# Designing a minibinder against an actinomycete aspartate/glutamate racemase

This site on an aspartate/glutamate racemase from Actinomycetes poses a mixed chemical problem. An exposed strand edge offers backbone hydrogen bonds, while the helix beside it intersperses small and nonpolar residues with polar ones. A binder has to cover both while finding partners for the polar groups it buries. No experiments informed this work: all structures and binding effects were computed.

Target sequence: MTTIGFLHTSAVHVPTFDGLTHQTWPLLATIHVVDETLLTQARAEGPEATRTAVLARLNELNYHGADIVCCTCSTIGDIAEQAEIDLPVFRVDRPMARRAVALGPRIGVVAALESTLKPTRDLIAQEAEAASIAISVELVVAGHSWSLFEAGDMEGYIRVITESALALEGRVDVIVLAQASMAPAERHLIGLSVPILSSPRLAVEHAATSSELTVPQRG

Starting binder, 68 residues: RIIITTPEERAKLFDKIPEKLKEYLKENPDAKSSPKEIFNSIDFSDLGDIDDNSLFFYFLFVYSDVFQ

Folding the sequences together gives this model.
């Protein structure tokens, strides 16, 4: 049985990724590790400080039989991908960044955390370089939105994310919602003149199709 | 904290929660209730092994999917 592993820094993501997996690949097993301290440490000391703890969490996923791991926290995604482990590991936003480069060249990015900006810009730049495509990135930080997320006010969070994305229309060819928590904003942005990308659905698709072999059919 | 979800365990959640939500909405067609109020009004005891906090997050995913 193929098993997708997830490394999260928030428990809110567990049902999201289970739901997305169940909707399209209902026979795939899922394993989740949640460690909130990884994001706290990365914000306080920088993401490099999390190397040992990230590796330990990835080893737990490997021990329990994950065939591929998605790190759903953008702030530590590079650390997870760099880990020396005999296990495929990818960051949740890599498939999204690859799609954004293909849709560009003017890419707008909405982030809730300042700590997400550099990792996201660097990821998009990596994908653009690999594709030999010239792009430009316009970044927007949705001010105050993260405090709404931490307080559990998801409707307020999604509203501020939606407003920030609307401000980019007309200036870009594609809008990227940089953090996995932002995916619910997509339904409020359907009418925009440019594509809106979020990471979770593209990440599950990548994990399911990359694990090969006995990928279950949709039920 | 580690969570392991088999397809069978996951199927219980994603079959039963929408079923119960649909029943609630049929019985309460004009109610304007928050997702939390709806969650607290539904009997999920037959799902058995899951703590209320985790169950609420699964409910929220289903709720968001239904009302899109």
């Amino acid at each position: 049985m193929t098993t997708i592993g997830f490394l999260h820094t928030s428990a809110v993501h567990v049902p999201t990724f289970d739901g997305l997996t169940h909707q399209t690949w209902p026979l795939l097993a899922t394993i989740h590790v949640v460690d909130e301290t990884l994001l706290t440490q990365a914000r306080a000391e920088g993401p490099e400080a999390t190397r040992t703890a990230v590796l330990a969490r990835l080893n737990e996923l490997n021990y329990h039989g994950a065939d591929i791991v998605c790190c759903t926290c953008s702030t530590i995604g590079d650390i997870a991908e760099q880990a020396e482990i005999d296990l495929p590991v990818f960051r949740v936003d890599r498939p999204m960044a690859r799609r954004a480069v293909a849709l560009g060249p003017r890419i707008g990015v909405v982030a809730a955390l300042e700590s997400t900006l550099k990792p996201t810009r660097d990821l998009i730049a990596q994908e653009a370089e690999a594709a030999s495509i010239a792009i430009s990135v316009e970044l927007v930080v949705a001010g105050h939105s993260w405090s709404l997320f931490e307080a559990g006010d998801m409707e307020g969070y999604i509203r501020v994310i939606t407003e920030s994305a609307l401000a980019l229309e007309g200036r870009v060819d594609v809008i990227v919602l940089a953090q996995a928590s932002m995916a619910p904003a997509e339904r409020h942005l359907i009418g925009l003149s440019v594509p809106i990308l979020s990471s979770p659905r593209l990440a599950v698709e990548h994990a399911a199709t990359s694990s090969e072999l006995t990928v279950p059919q949709r039920g | 904290r580690i969570i392991i979800t088999t397809p069978e365990e996951r199927a219980k959640l994603f079959d039963k929660i929408p079923e119960k939500l649909k029943e609630y909405l049929k019985e309460n067609p004009d109610a304007k209730s928050s997702p939390k109020e709806i969650f607290n009004s539904i009997d999920f005891s037959d799902l058995g092994d899951i703590d209320d906090n985790s169950l609420f997050f699964y409910f929220l995913f289903v709720y968001s999917d239904v009302f899109q």

Replacements always refer to the binder, and each variant was made from, and compared with, the best design so far.

## 1. R10Y/A11P

R10Y/A11P came out behind in the prediction. Arg10, in the binder's first helix, had hydrogen-bonded to target His22, Thr30 and the backbone of Pro26 and Leu28, whereas Ala11 only grazed His22. The variant could not be placed reliably on the target. A rigid ring may have fitted poorly, or proline may have distorted the helix.

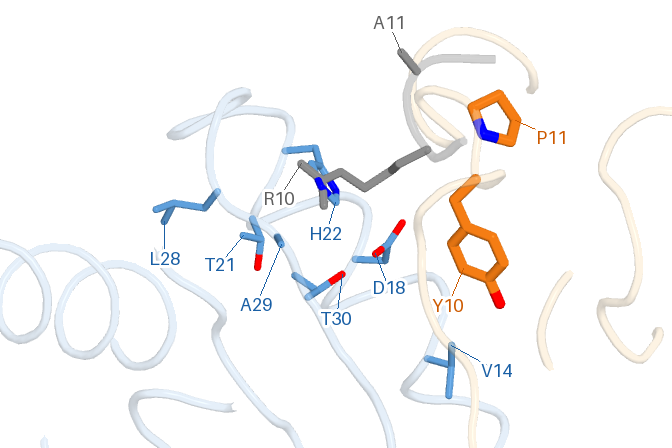
R10Y/A11P near target Asp18, His22 and Thr30, with old side chains in gray, new ones in orange and target residues in blue. In every panel, a dashed line is a polar contact in that particular model; the text counts only contacts that most of the models share.

## 2. R1K/I3S/P7V/F14L

Computed binding went down with R1K/I3S/P7V/F14L. Lys1 and Ser3 preserved the binder strand's backbone pairing, but Ser3 lacked isoleucine's packing against target Val14 and His32. In the first helix, Val7 only brushed the target loop where proline had nestled, and Leu14 lost contact with target Asp18. Thinner packing probably outweighed a new hydrogen bond from binder Asp15 to target His22.

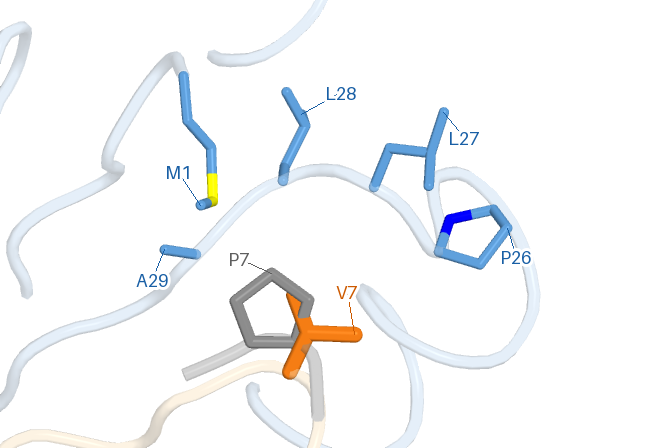
P7V beside target Met1 and Pro26 to Ala29.

## 3. S54L

S54L was predicted to boost binding and was carried forward. Ser54, in the binder's third helix, had made no lasting target contact, while leucine reached target Val14. Covering that nonpolar side chain with another was the likely source of the gain.

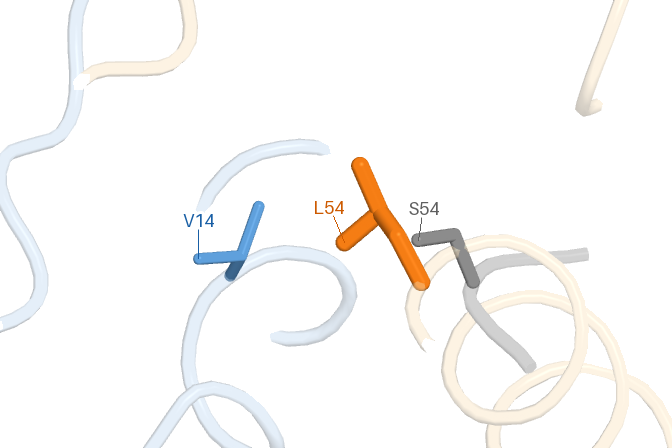
S54L next to target Val14.

## 4. F57Y

F57Y left computed binding about level and was not kept. In the third helix, either ring lay against target Ala11, Val12 and Pro15. The added hydroxyl found no hydrogen-bond partner on the target, suggesting that the ring did the work.

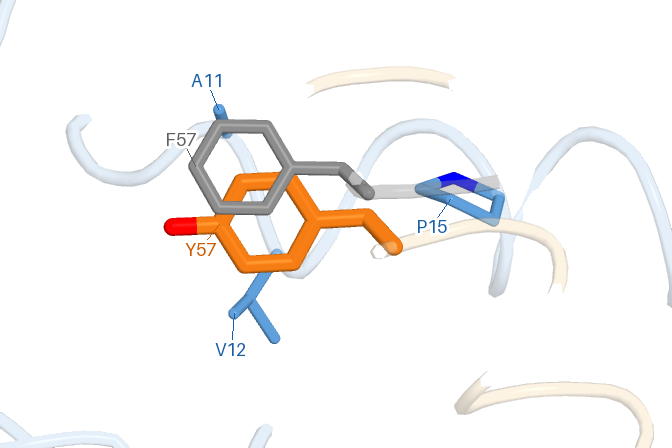
F57Y with target Ala11, Val12 and Pro15.

## 5. Q68E

With Q68E, the prediction hardly moved, and Gln68 stayed. Glutamate at the binder's C-terminus retained the backbone hydrogen bond to target Arg187 and added packing and a salt bridge. An ion pair on a mobile, exposed tail may barely repay the cost of shedding water.

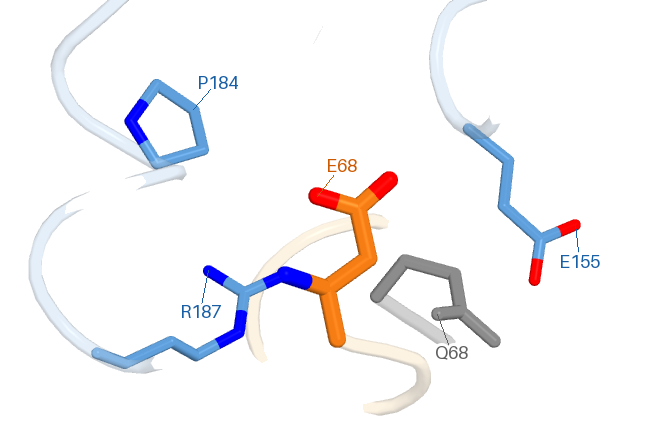
Q68E near target Glu155, Pro184 and Arg187.

## 6. I4V/A11Q/F14L/S64G

I4V/A11Q/F14L/S64G was predicted to diminish binding. On the binder strand, Val4 still touched target Ile31 but no longer His64. Leu14 met only target His22, where phenylalanine had also covered Asp18 and Gly19. Gln11 gained packing on His22, and Gly64 gave up a faint contact with target Arg187. Shorter side chains may have left gaps, and glycine may have loosened the third helix.

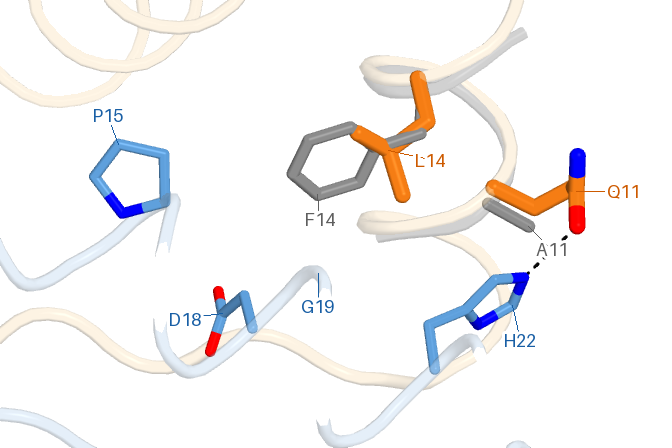
F14L and A11Q facing target Pro15, Asp18, Gly19 and His22.

## 7. A31N

A31N made essentially no difference to computed binding and was set aside. Neither residue at this binder loop position made steady contact with the target, which fitted the flat result.

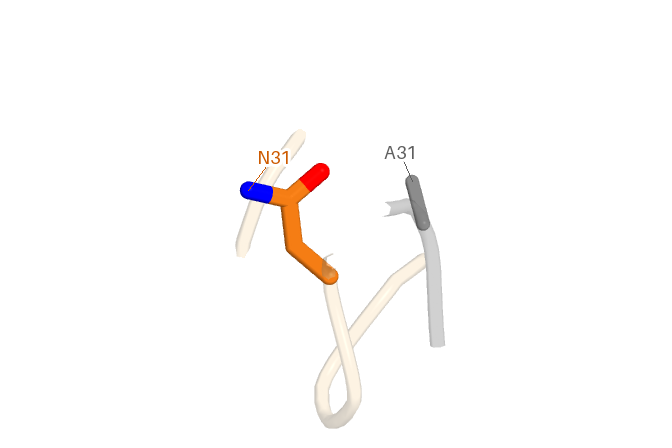
A31N, with no target residue close enough to be drawn.

## 8. L54A/F61W

The pair L54A/F61W fell behind in the prediction. Alanine gave up the contact with target Val14. Further along the third helix, Phe61 had spanned target Pro15, Thr16 and Gly19, but the larger tryptophan engaged only Thr16. Both losses plausibly contributed, despite a new contact between binder Ile2 and target Glu60.

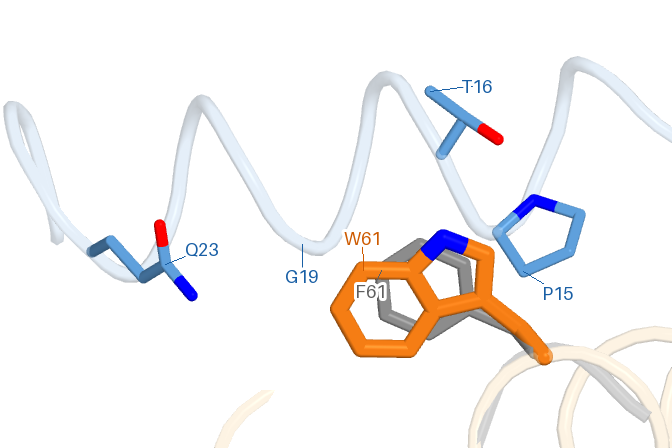
F61W alongside target Pro15, Thr16, Gly19 and Gln23.

## 9. T5N/R10S

Computed binding went up with T5N/R10S, which became the best design so far. Asn5, on the binder strand, kept threonine's hydrogen bonds to target Asp18 and the Thr30 backbone, and also packed against Asp18. Ser10 gave up arginine's bonds to target Pro26, Leu28 and Thr30 for one to Asp18. Binder Pro7 gained contact with target Leu28, and binder Tyr58 with target Val14.

Short hydrogen-bond donors around the carboxylate may have allowed closer seating, although neither replacement could be credited alone. Arginine's network was evidently dispensable here, so its loss need not explain variant 1.

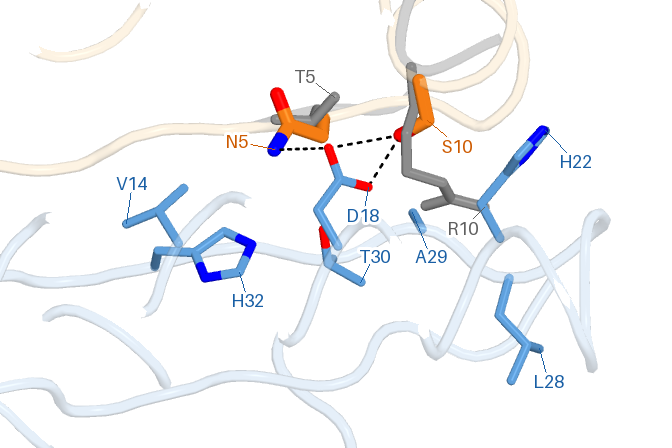
R10S and T5N among target Asp18, His22, Thr30 and their neighbors.

## 10. T6I/L54F/F57L/F61Y

T6I/L54F/F57L/F61Y came out far behind in the prediction, with no dependable binding pose. Thr6, just past the binder strand, had only skimmed target Ala29. The other replacements reshaped the third helix's face against target Ala11 to Gly19, possibly spoiling its fit, but their effects could not be separated.

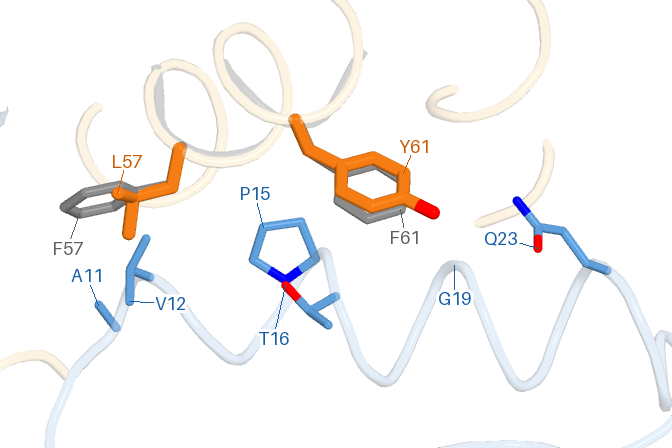
F61Y and F57L, with the variant laid onto the earlier design's pose, near target Val12, Pro15, Thr16 and Gly19.

## 11. L54Y/Y58F

L54Y/Y58F sharply diminished predicted binding and left the pose uncertain. Tyr58, in the binder's third helix, had packed against target Val14 and Pro15 while hydrogen-bonding to Asp18, a bond phenylalanine cannot make. Tyrosine at position 54 may also have been too bulky beside Val14.

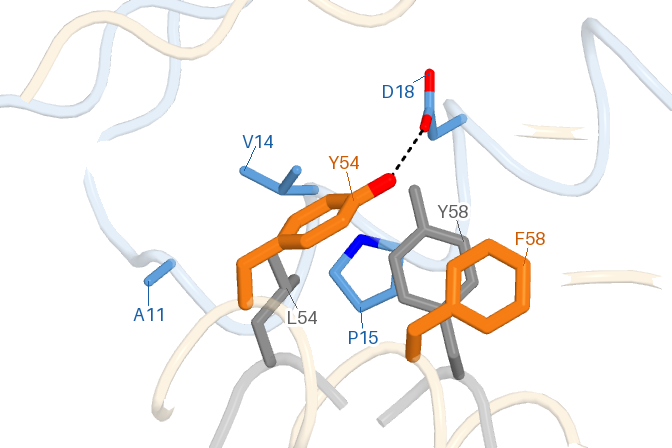
Y58F and L54Y near target Ala11, Val14, Pro15 and Asp18.

## 12. F14L/F57I/F61L/S64K

Computed binding dropped steeply for F14L/F57I/F61L/S64K, and no convincing complex emerged. The binder's phenylalanines had covered the target helix from Ala11 to His22, and aliphatic side chains may have matched that shallow surface less well. Lys64 also introduced positive charge where serine had grazed target Arg187.

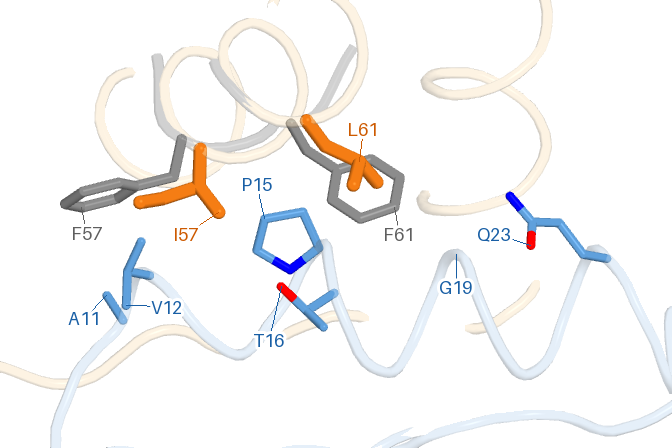
F57I and F61L, with the variant laid onto the earlier design's pose, beside target Ala11, Val12, Pro15 and Gly19.

## 13. I4A/N5E/Y58H/F61E

For I4A/N5E/Y58H/F61E, the prediction was far worse and gave no trustworthy pose. Glu5 put a carboxylate where asparagine had bonded to target Asp18, inviting repulsion, and His58 shortened another Asp18 partner. Ala4 and Glu61 removed nonpolar bulk that had rested on target Ile31 and Pro15, respectively. Any of these could have mattered.

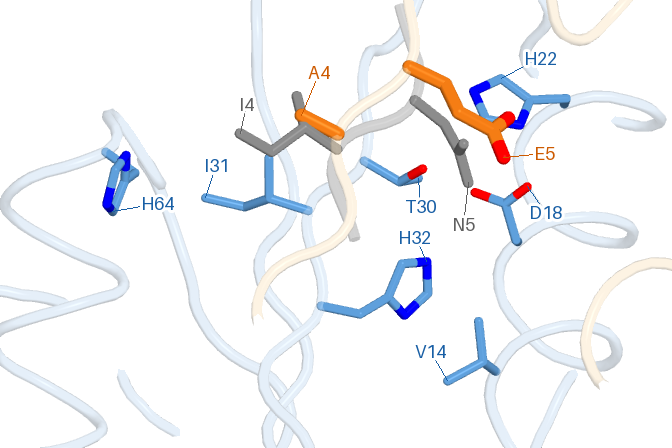
N5E and I4A near target Asp18, Thr30, Ile31 and His64.

## 14. A11R

On its own, A11R lowered computed binding. Alanine had grazed target His22, and arginine merely brushed Pro26 and Leu28. Binder Arg1 lost its backbone bond to target Val34, binder Ile3 traded target Val14 for Val34, and binder Ile4 replaced Ile2 against target His64. The long side chain apparently disturbed the strand's seating without adding a firm contact.

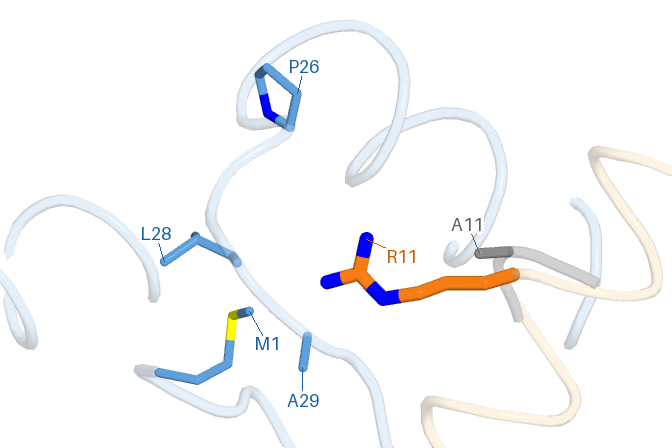
A11R, with the old binder laid onto the new pose, near target Met1, Pro26, Leu28 and Ala29.

## 15. I2Q/N5L

I2Q/N5L landed far behind in the prediction. Gln2 hydrogen-bonded to target Arg57 instead of packing on Val33 and His64, and Leu5 lost the bond to target Asp18. The binder strand slid by two residues: position 5 now paired with target His32 rather than Thr30, and Ile3 with Val34 rather than His32. The original side chains had probably helped fix its register.

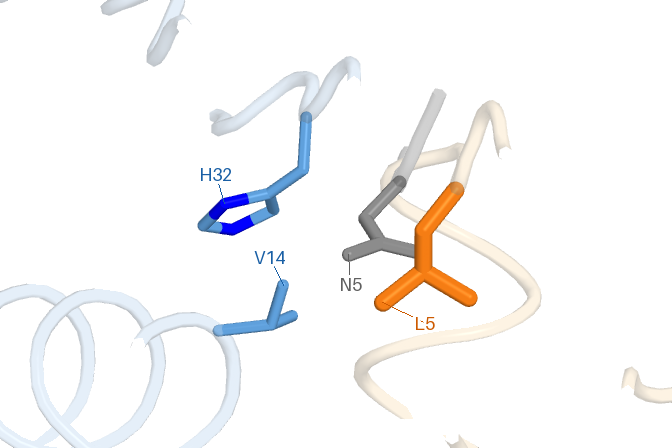
N5L, with the old binder laid onto the new pose, beside target Val14 and His32.

## 16. R1M/P35A/F57Y/D65Q

R1M/P35A/F57Y/D65Q came out ahead in the prediction and was kept. Binder Met1 maintained the backbone bond to target Val34 and added packing against it. Ala35, in the second helix, stayed clear of the target, Tyr57 matched phenylalanine's contacts, and Gln65 lightly touched target Gln23. Binder Ile3 exchanged packing on target Val14 for His32, while Ile4 regained target His64. Methionine was a plausible contributor, but only F57Y had been tried alone, with little effect.

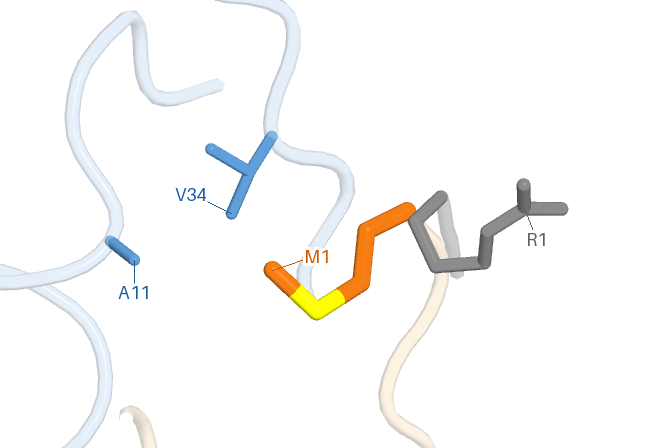
R1M near target Ala11 and Val34.

## The final design

Variant 16 was the best overall, with a confidently modelled interface and far better predicted binding than the start. It carried R1M, T5N, R10S, P35A, S54L, F57Y and D65Q.

Final sequence: MIIINTPEESAKLFDKIPEKLKEYLKENPDAKSSAKEIFNSIDFSDLGDIDDNLLFYYFLFVYSQVFQ

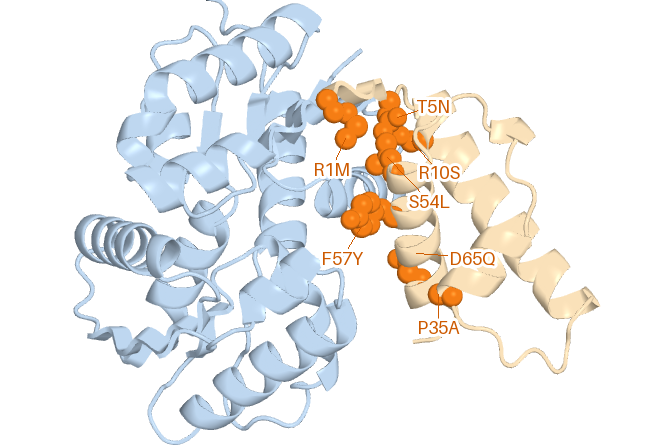
The whole final complex, with the target in pale blue, the binder in pale orange and side chains that differ from the start as orange spheres.

## What this target wants from a binder

The predictions favored a binder strand paired in register with target Thr30, His32 and Val34, with nonpolar side chains at positions 1 to 4 and Pro7 against the neighboring target loop. Around target Asp18, they favored neutral hydrogen-bond donors: Asn5, Ser10 and Tyr58. The rest of the target helix was best covered by binder Phe14 and Phe61, either phenylalanine or tyrosine at 57, and leucine at 54, the one replacement that improved the prediction by itself.

They argued against arginine at binder position 11. Variants that trimmed the strand's nonpolar side chains, put glutamate or leucine at 5, placed an aromatic ring at 10 or 54, or replaced the rings at 14, 58 or 61 also fared worse, though always with other replacements present. Changes at loop position 31 and the C-terminus offered little.